Mutational analysis of an antibody Fv modelled against a Burkholderiales excisionase

The target was an excisionase from Burkholderiales, or possibly one domain of it. The site was largely helical, with adjoining loops and a short stretch of strand. All structures and binding outcomes reported here were computed, and none came from an assay.

Target sequence: MTNDQQYRWVKLSRHCEMTGDTPDAVHARRRKQQWTDGVQCKLGKDGNLYVNPEEWNKWVEGNQPETSHVRVA

Starting Fv: VH: QVQLVQSGAEVKKPGASVKVSCKASGYTFTNAVLHWVRQAPGQGLEWMGRINPRYGLTKYAPRLQDRVTMTRDTSTSTVYMELSSLRSEDTAVYYCARLVSWYPDYWGQGTTVTVSS VL: DVVMTQSPLSLPVTLGQPASISCKSSQSLLLGKWENFLNWFQQRPGQSPRRLIYEASNRASGVPDRFSGSGSGTDFTLKISRVEAEDVGVYYCMQYVTSPHTFGQGTRLEIK

This is the structural model for those sequences.
């Protein structure tokens, strides 16, 4: 059991530390409409960005063995 | 208790390759990224890259990306860092590290790699 | 790459006195209203590094309360309220907002 799987939405910082994703990569995916707010990420009422760990896993798994455009923006 | 145990010191000639291992224990190996950081004698820290061990996803520092490869073996909970085309300036202590804010950080003991003729 | 600039690079301090180390980044490390993607590390002589501060201002587990971090955006400070002999070593800031992650040059703290 992983700590990120206890929560439907985790702060961007926690997501990045667990997965190796970066804030810039997440923002790039949002700008390119590869990620949709309310699905893989959302802006919370507190002004912070949150990431859904299960959707991150699906995103990664759905693009393996695909190459670099999946890993980082 | 979390431990990161690295392979022993290496002496290499210029142009050779080195492969350093980092064996993780005390936590679920696939749950956290492992970073590689090196430190040349008398110098500061340099981030080399990281690997997400669940998916084998890597990201490398651009200065090194043509010479470094990071892999993992989930059956032994071990990550590997291989640096090719070694030069004297690659002489350094190489560390693996788990850096997750809500837990204590863990560092391997360091692996000294010496590149000399 | 994000450049991290520390000052001073050498910091002689009298035991029991405060110490302050500056770290400046070439781009903002702040995402949202409060998340600054900056760590502080300590490296004692002959040892692996150890994290002191994460997200610019949060003390890591087991770090004495004489250590504190502050700042936001591009300007950050590590403070030691009362330097002890065990604080000798080199201190590094590191950004993790983007890849590659980058360290400052280090600040060597010594007891004078």

Numbering is sequential along each chain and follows no antibody scheme. Binder residues are marked heavy-chain or light-chain, and unmarked residues belong to the target. Each design was compared with its parent, the best design up to that point.

The first design combined heavy-chain Val33Tyr with light-chain Val97Leu. The former valine had rested against Thr19 and Gly20, the latter against Pro23. Introducing the pair gave a decline in predicted binding. The complex could not be modelled reliably, so crowding by the larger side chains remained only a possibility.

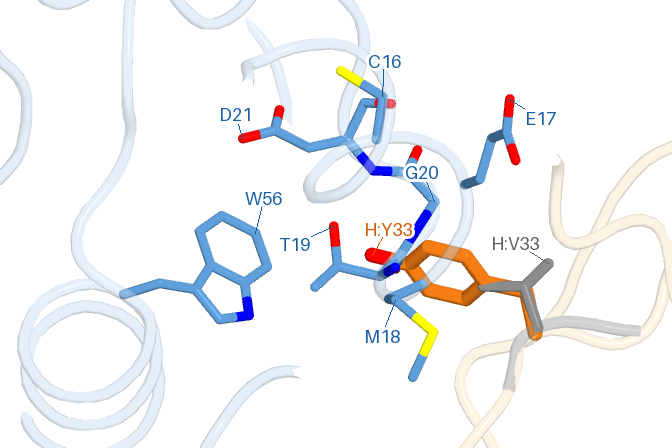
Heavy-chain Val33Tyr is overlaid on the parent's pose near Met18, Thr19 and Gly20, with the old side chain gray, the new one orange and target residues blue. The close-ups each come from a single predicted structure, whose polar contacts are dashed; the description keeps to bonds found in a majority of the models.

Light-chain Trp34Asp replaced a CDR-L1 tryptophan that only grazed Asp46 and Asn48. If tested, this design would be expected to come out ahead, and it became the parent. The aspartate hydrogen-bonded to Asn48 through both side chain and backbone. Light-chain Lys33 gained backbone bonds to Gly47 and Asn48, and light-chain Glu35 bonded to the Ser13 backbone. A small polar residue probably let the loop settle against the target's strand.

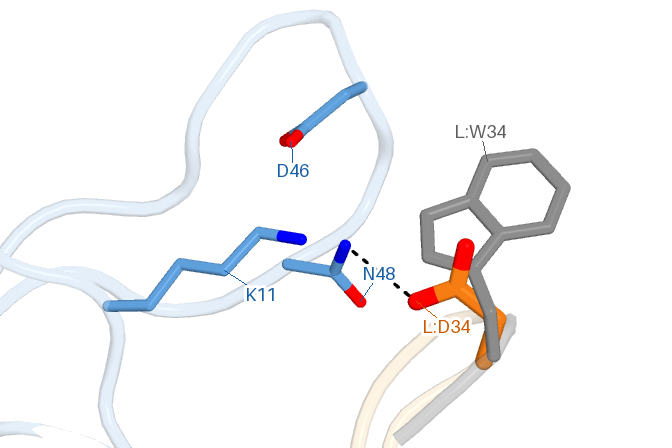
Light-chain Trp34Asp is shown with Lys11, Asp46 and Asn48.

Heavy-chain Tyr55Ile was combined with light-chain Leu31Ile and Phe37Trp. The tyrosine had hydrogen-bonded to Asn57, Glu61 and Gln64 and lain against Val60. The leucine had touched Pro23, and the phenylalanine Leu12, Ser13 and Pro23. Our model suggested that these mutations greatly hindered recognition. No dependable structure emerged, although isoleucine could have supplied neither the ring nor the hydroxyl of tyrosine.

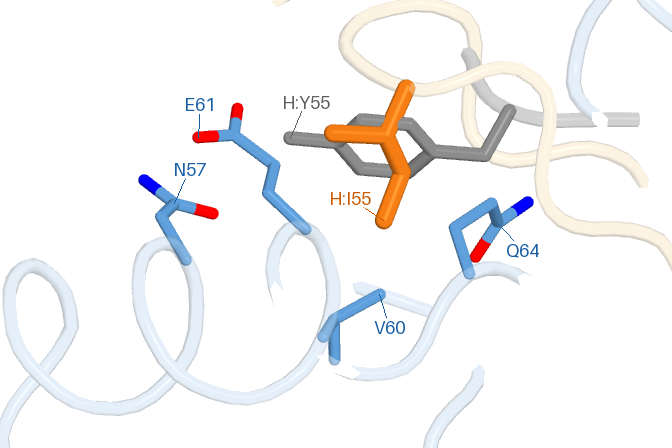
Heavy-chain Tyr55Ile is shown with Asn57, Val60, Glu61 and Gln64.

Heavy-chain Trp102Tyr altered a CDR-H3 residue that lay across Arg14, Glu17 and Met18. The net result was poorer predicted binding. The tyrosine reached only Arg14, and new packing by heavy-chain Val100 on Met18 and light-chain Glu55 on Ser13 apparently did not compensate. The broader indole seemed to cover this helix better.

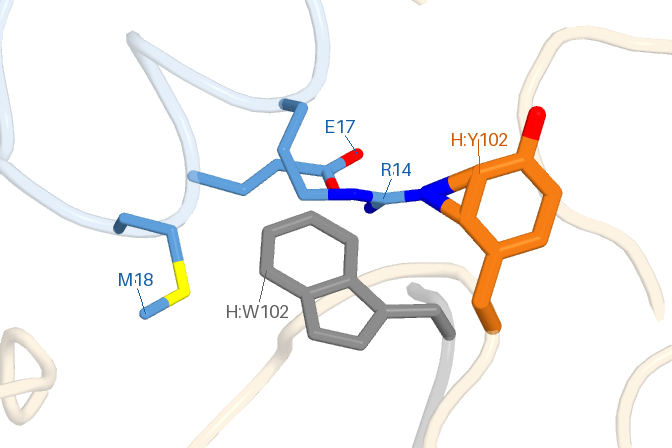
Heavy-chain Trp102Tyr is shown with Arg14, Glu17 and Met18.

Heavy-chain Tyr55Phe changed the side chain bonded to Asn57 and Glu61, and light-chain Glu35Val changed one that touched Lys11 and bonded to Ser13. With both applied, computed binding went down. The phenylalanine packed against Asn57, Val60 and Glu61 without hydrogen bonds, and the valine hardly reached the target. CDR-L1 also lost its backbone bonds to Gly47 and Asn48. These polar losses probably outweighed a new backbone bond between heavy-chain Val33 and Met18.

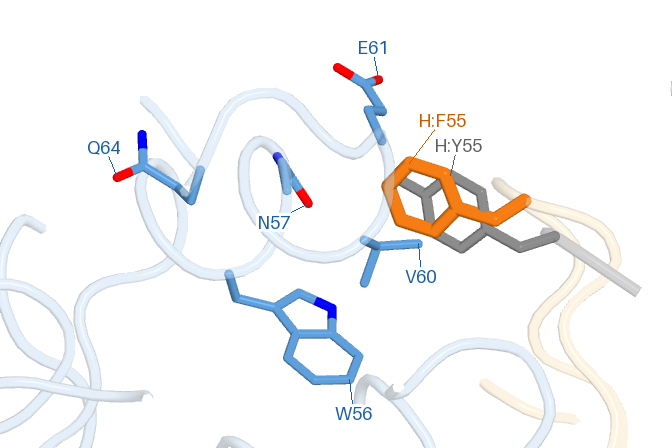
Heavy-chain Tyr55Phe is shown with Asn57, Val60 and Glu61.

Heavy-chain Ala32Tyr and Val33Gln were made with light-chain Tyr96Trp. The alanine had brushed Met18, the valine had touched Thr19, and the tyrosine had hydrogen-bonded to Glu17. Introducing all three improved predicted binding, and the design became the parent. The new tyrosine packed against Met18, while the glutamine lay along Glu17 to Gly20 and bonded to the backbone of Cys16, Glu17 and Met18. The tryptophan covered Ser13, Cys16, Glu17 and Pro23, and light-chain Glu55 no longer sat near the like-charged Glu17. Fuller coverage of the helix plausibly helped, though no single mutation could be credited.

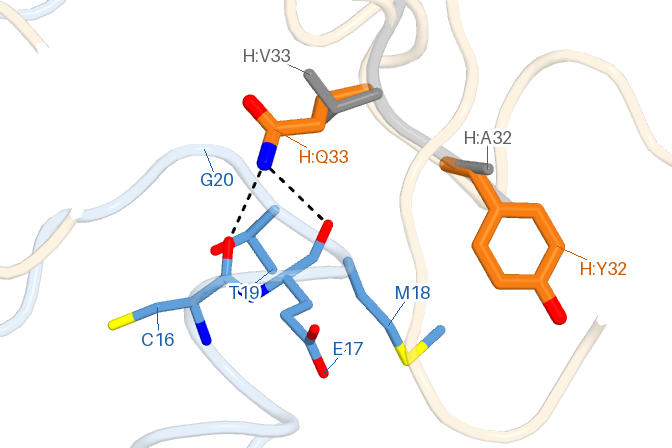
Heavy-chain Val33Gln and Ala32Tyr are shown with Cys16 through Gly20.

Heavy-chain Gly56Asn, at a position without stable contacts, accompanied light-chain Asp34Tyr and Glu55Asp, where the old residues had bonded to Asn48 and Ser13 respectively. In a test, this design would be expected to fall far behind the parent. The tyrosine leaned on Asp46 and gave up the Asn48 bonds, and neither the asparagine nor the shorter acid held a contact. The missing light-chain hydrogen bonds were the likeliest cause.

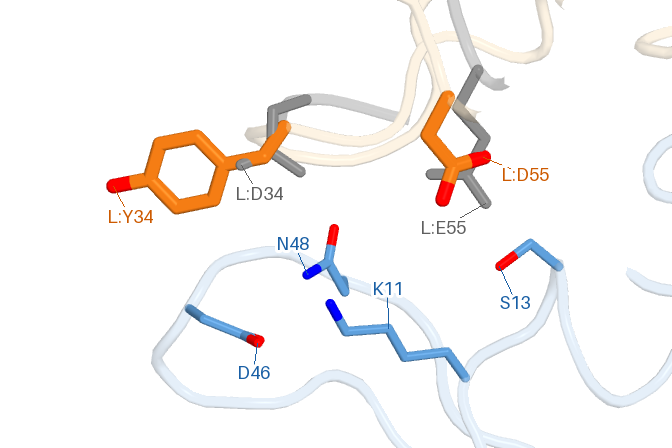
Light-chain Asp34Tyr and Glu55Asp are shown with Ser13, Asp46 and Asn48.

Heavy-chain Gln33Val replaced the glutamine spanning Cys16 to Gly20. With it came light-chain Leu31Tyr, where leucine had touched Pro23 and His27, and light-chain Thr98Ser, where threonine had bonded to Asp24. Our model suggested enhanced recognition, and all three were carried forward. The valine kept the backbone bond to Met18, the tyrosine additionally reached Leu12, and the serine touched Asp24 without bonding. Light-chain Val97 gained contact with Pro23. Better packing around that proline may have outweighed the lost hydrogen bonds.

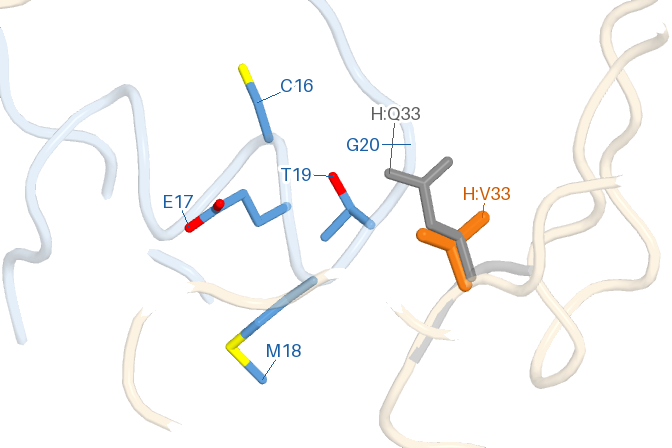
Heavy-chain Gln33Val is shown with Cys16 through Gly20.

Heavy-chain Arg50Lys, Asn52Thr and Ser101Thr changed residues that had hydrogen-bonded to the Gly20 backbone, the Thr19 backbone and Glu17, respectively. The overall prediction was much poorer binding. Heavy-chain Lys50 and Thr101 preserved their bonds, but heavy-chain Thr52 scarcely met the target, and heavy-chain Val100 lost contact with Glu17. Losing the Thr19 bond offered one explanation, though the other mutations could also have contributed.

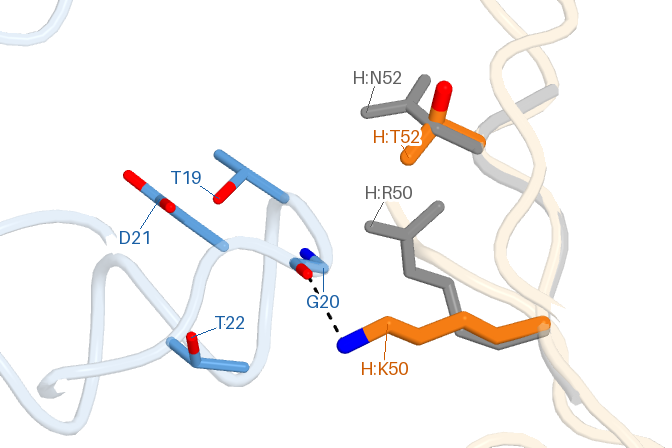
Heavy-chain Arg50Lys and Asn52Thr are shown with Thr19 and Gly20.

Light-chain Tyr31Ile exchanged the ring lying against Leu12, Pro23 and His27 for a branched aliphatic group. When it was applied, predicted binding stayed about flat, and the parent was retained. Isoleucine reached the same residues, which suggested that this patch needed hydrophobic cover more than an aromatic ring.

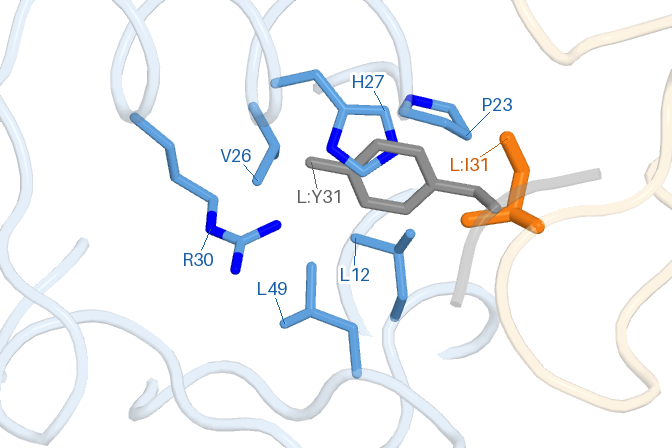
Light-chain Tyr31Ile is shown with Leu12, Pro23 and His27.

Heavy-chain Tyr55Val was joined by light-chain Tyr31Trp and Glu35Ser. In that order, the old residues had engaged Asn57, Val60 and Glu61; Leu12, Pro23 and His27; and Lys11 and Ser13. Introducing the set produced a steep decline in predicted binding. The Fv could not be placed with confidence, so contacts offered no explanation. As in the earlier isoleucine design, a branched aliphatic residue at heavy-chain position 55 was one suspect.

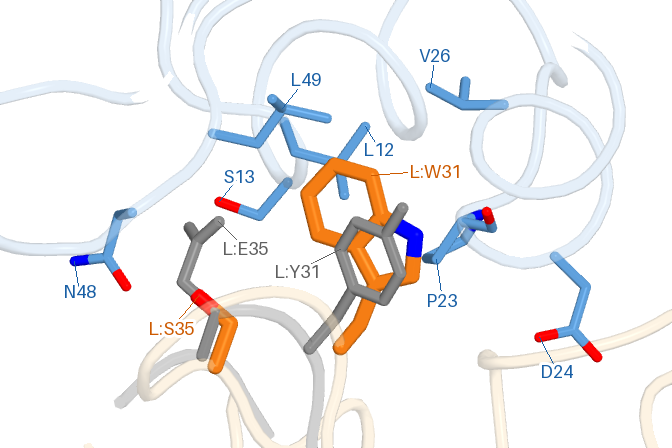
Light-chain Tyr31Trp and Glu35Ser are overlaid on the parent's pose near Leu12, Ser13, Pro23 and Asn48.

Heavy-chain Ser101Thr, at the serine bonded to Glu17, was combined with light-chain Val97Leu and Ser98Tyr. The valine had touched Pro23 and shared a backbone bond with Asp24, on which the light-chain serine rested. If tested, the design would be expected to trail the parent by a wide margin. The threonine kept its Glu17 bonds, but the leucine lost the backbone bond, the tyrosine only skimmed Asp24, and heavy-chain Tyr32 left Met18. Extra bulk may have displaced CDR-L3, although a cost from the threonine was not excluded.

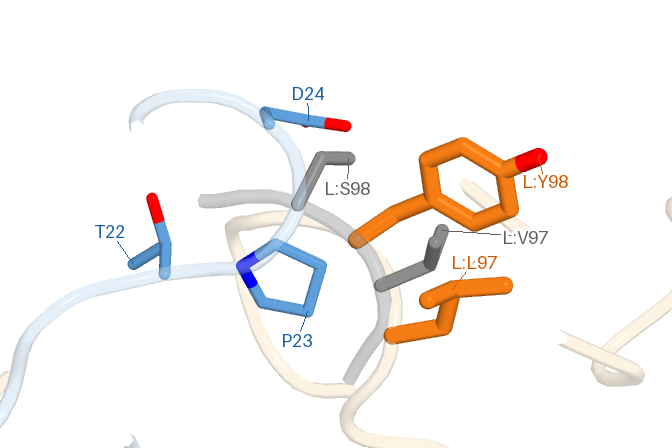
Light-chain Val97Leu and Ser98Tyr are shown with Thr22, Pro23 and Asp24.

Heavy-chain Arg50Leu and Trp102Gln were made with light-chain Glu35Trp. The arginine had bonded to Gly20, the tryptophan had covered Arg14, Glu17 and Met18, and the glutamate had bonded to Ser13. Our model suggested little effect on recognition, and the parent was kept. The leucine merely packed against Gly20, and the glutamine hydrogen-bonded to Arg14. The new tryptophan spread over Lys11, Leu12, Asn48 and Tyr50, while light-chain Glu55 formed a salt bridge with Lys11. Light-chain gains may have balanced heavy-chain losses.

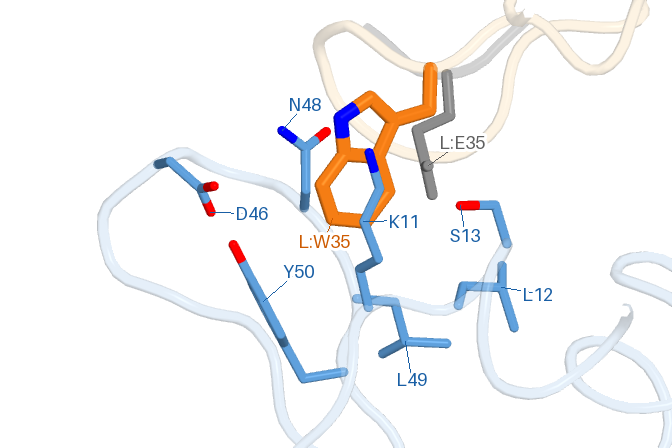
Light-chain Glu35Trp is shown with Lys11, Leu12, Asn48 and Tyr50.

Heavy-chain Val33Ala trimmed a side chain touching Met18 and Gly20, and light-chain Trp96Arg replaced one touching Ser13, Cys16 and Glu17. The net prediction was improved binding, and this design became the parent. The alanine retained only the backbone bond to Met18, while the arginine formed a salt bridge with Glu17. Charge pairing was the likelier source of the gain, though neither mutation was examined alone.

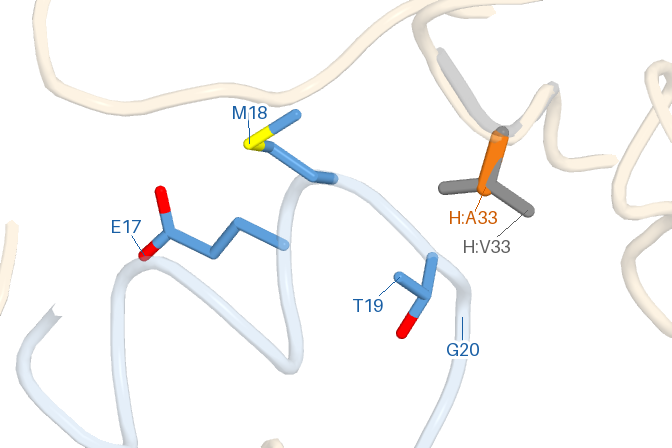
Heavy-chain Val33Ala is shown near Met18 and Gly20, with the earlier binder overlaid on the new pose.

Heavy-chain Val100Pro and light-chain Arg96Asn changed residues that both packed against Glu17, the arginine also pairing with its charge. With these applied, computed binding went down. The proline made no lasting contact, and the asparagine only brushed Pro23. Heavy-chain Ser101 lost its side-chain bond to Glu17, and heavy-chain Trp102 left Met18. A looser hold on Glu17 probably accounted for the decline.

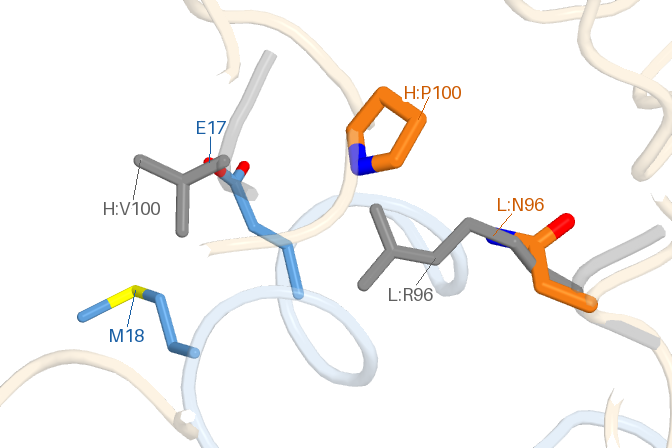
Light-chain Arg96Asn and heavy-chain Val100Pro are shown with Glu17 and Met18.

Heavy-chain Ser101Asp replaced the serine that bonded to Glu17 through both hydroxyl and backbone. Introducing it caused a large decline in predicted binding. The backbone bond survived, but the new carboxylate sat close to that of Glu17. Repulsion was the probable cause, and may also explain why light-chain Arg96 lost its packing on Glu17 and heavy-chain Trp102 its packing on Met18.

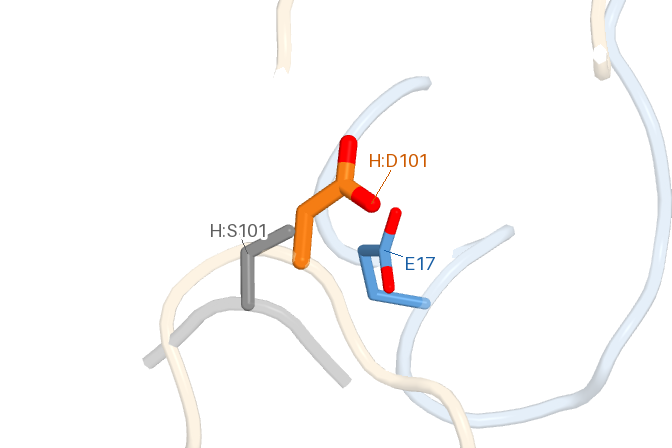
Heavy-chain Ser101Asp is shown near Glu17, with the earlier binder overlaid on the new pose.

The best design carried heavy-chain Ala32Tyr and Val33Ala with light-chain Leu31Tyr, Trp34Asp, Tyr96Arg and Thr98Ser. Its interface was modelled with confidence, and it was predicted to bind far better than the starting Fv.

Final Fv: VH: QVQLVQSGAEVKKPGASVKVSCKASGYTFTNYALHWVRQAPGQGLEWMGRINPRYGLTKYAPRLQDRVTMTRDTSTSTVYMELSSLRSEDTAVYYCARLVSWYPDYWGQGTTVTVSS VL: DVVMTQSPLSLPVTLGQPASISCKSSQSLLYGKDENFLNWFQQRPGQSPRRLIYEASNRASGVPDRFSGSGSGTDFTLKISRVEAEDVGVYYCMQRVSSPHTFGQGTRLEIK

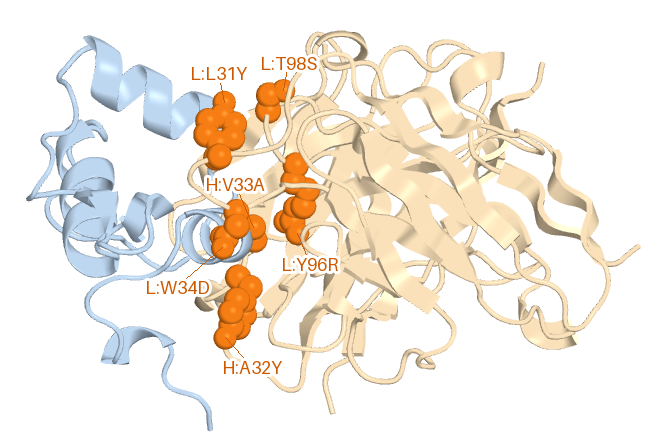
The final complex is shown with the target pale blue, the binder pale orange and side chains that differ from the start as orange spheres.

Overall, the predictions favored a binder that surrounded Glu17 with complementary groups: a cation at light-chain position 96, a small hydroxyl at heavy-chain 101 and a broad ring at heavy-chain 102. Along Met18 to Gly20, the preferred heavy chain had an aromatic residue at 32, a small one at 33 and hydrogen-bond donors at 50 and 52. Heavy-chain Tyr55 served Asn57, Val60 and Glu61 with both ring and hydroxyl. The preferred light chain placed aspartate at 34 against Asn48, hydrophobic side chains at 31 and 37 over Leu12 and Pro23, and glutamates at 35 and 55 within reach of Ser13.

The predictions argued most directly against an acid at heavy-chain 101, tyrosine at heavy-chain 102 and tryptophan at light-chain 34. Replacing heavy-chain Tyr55 or Asn52, shortening light-chain Glu55 and enlarging light-chain 97 and 98 were also disfavored, though only on the evidence of combined mutations.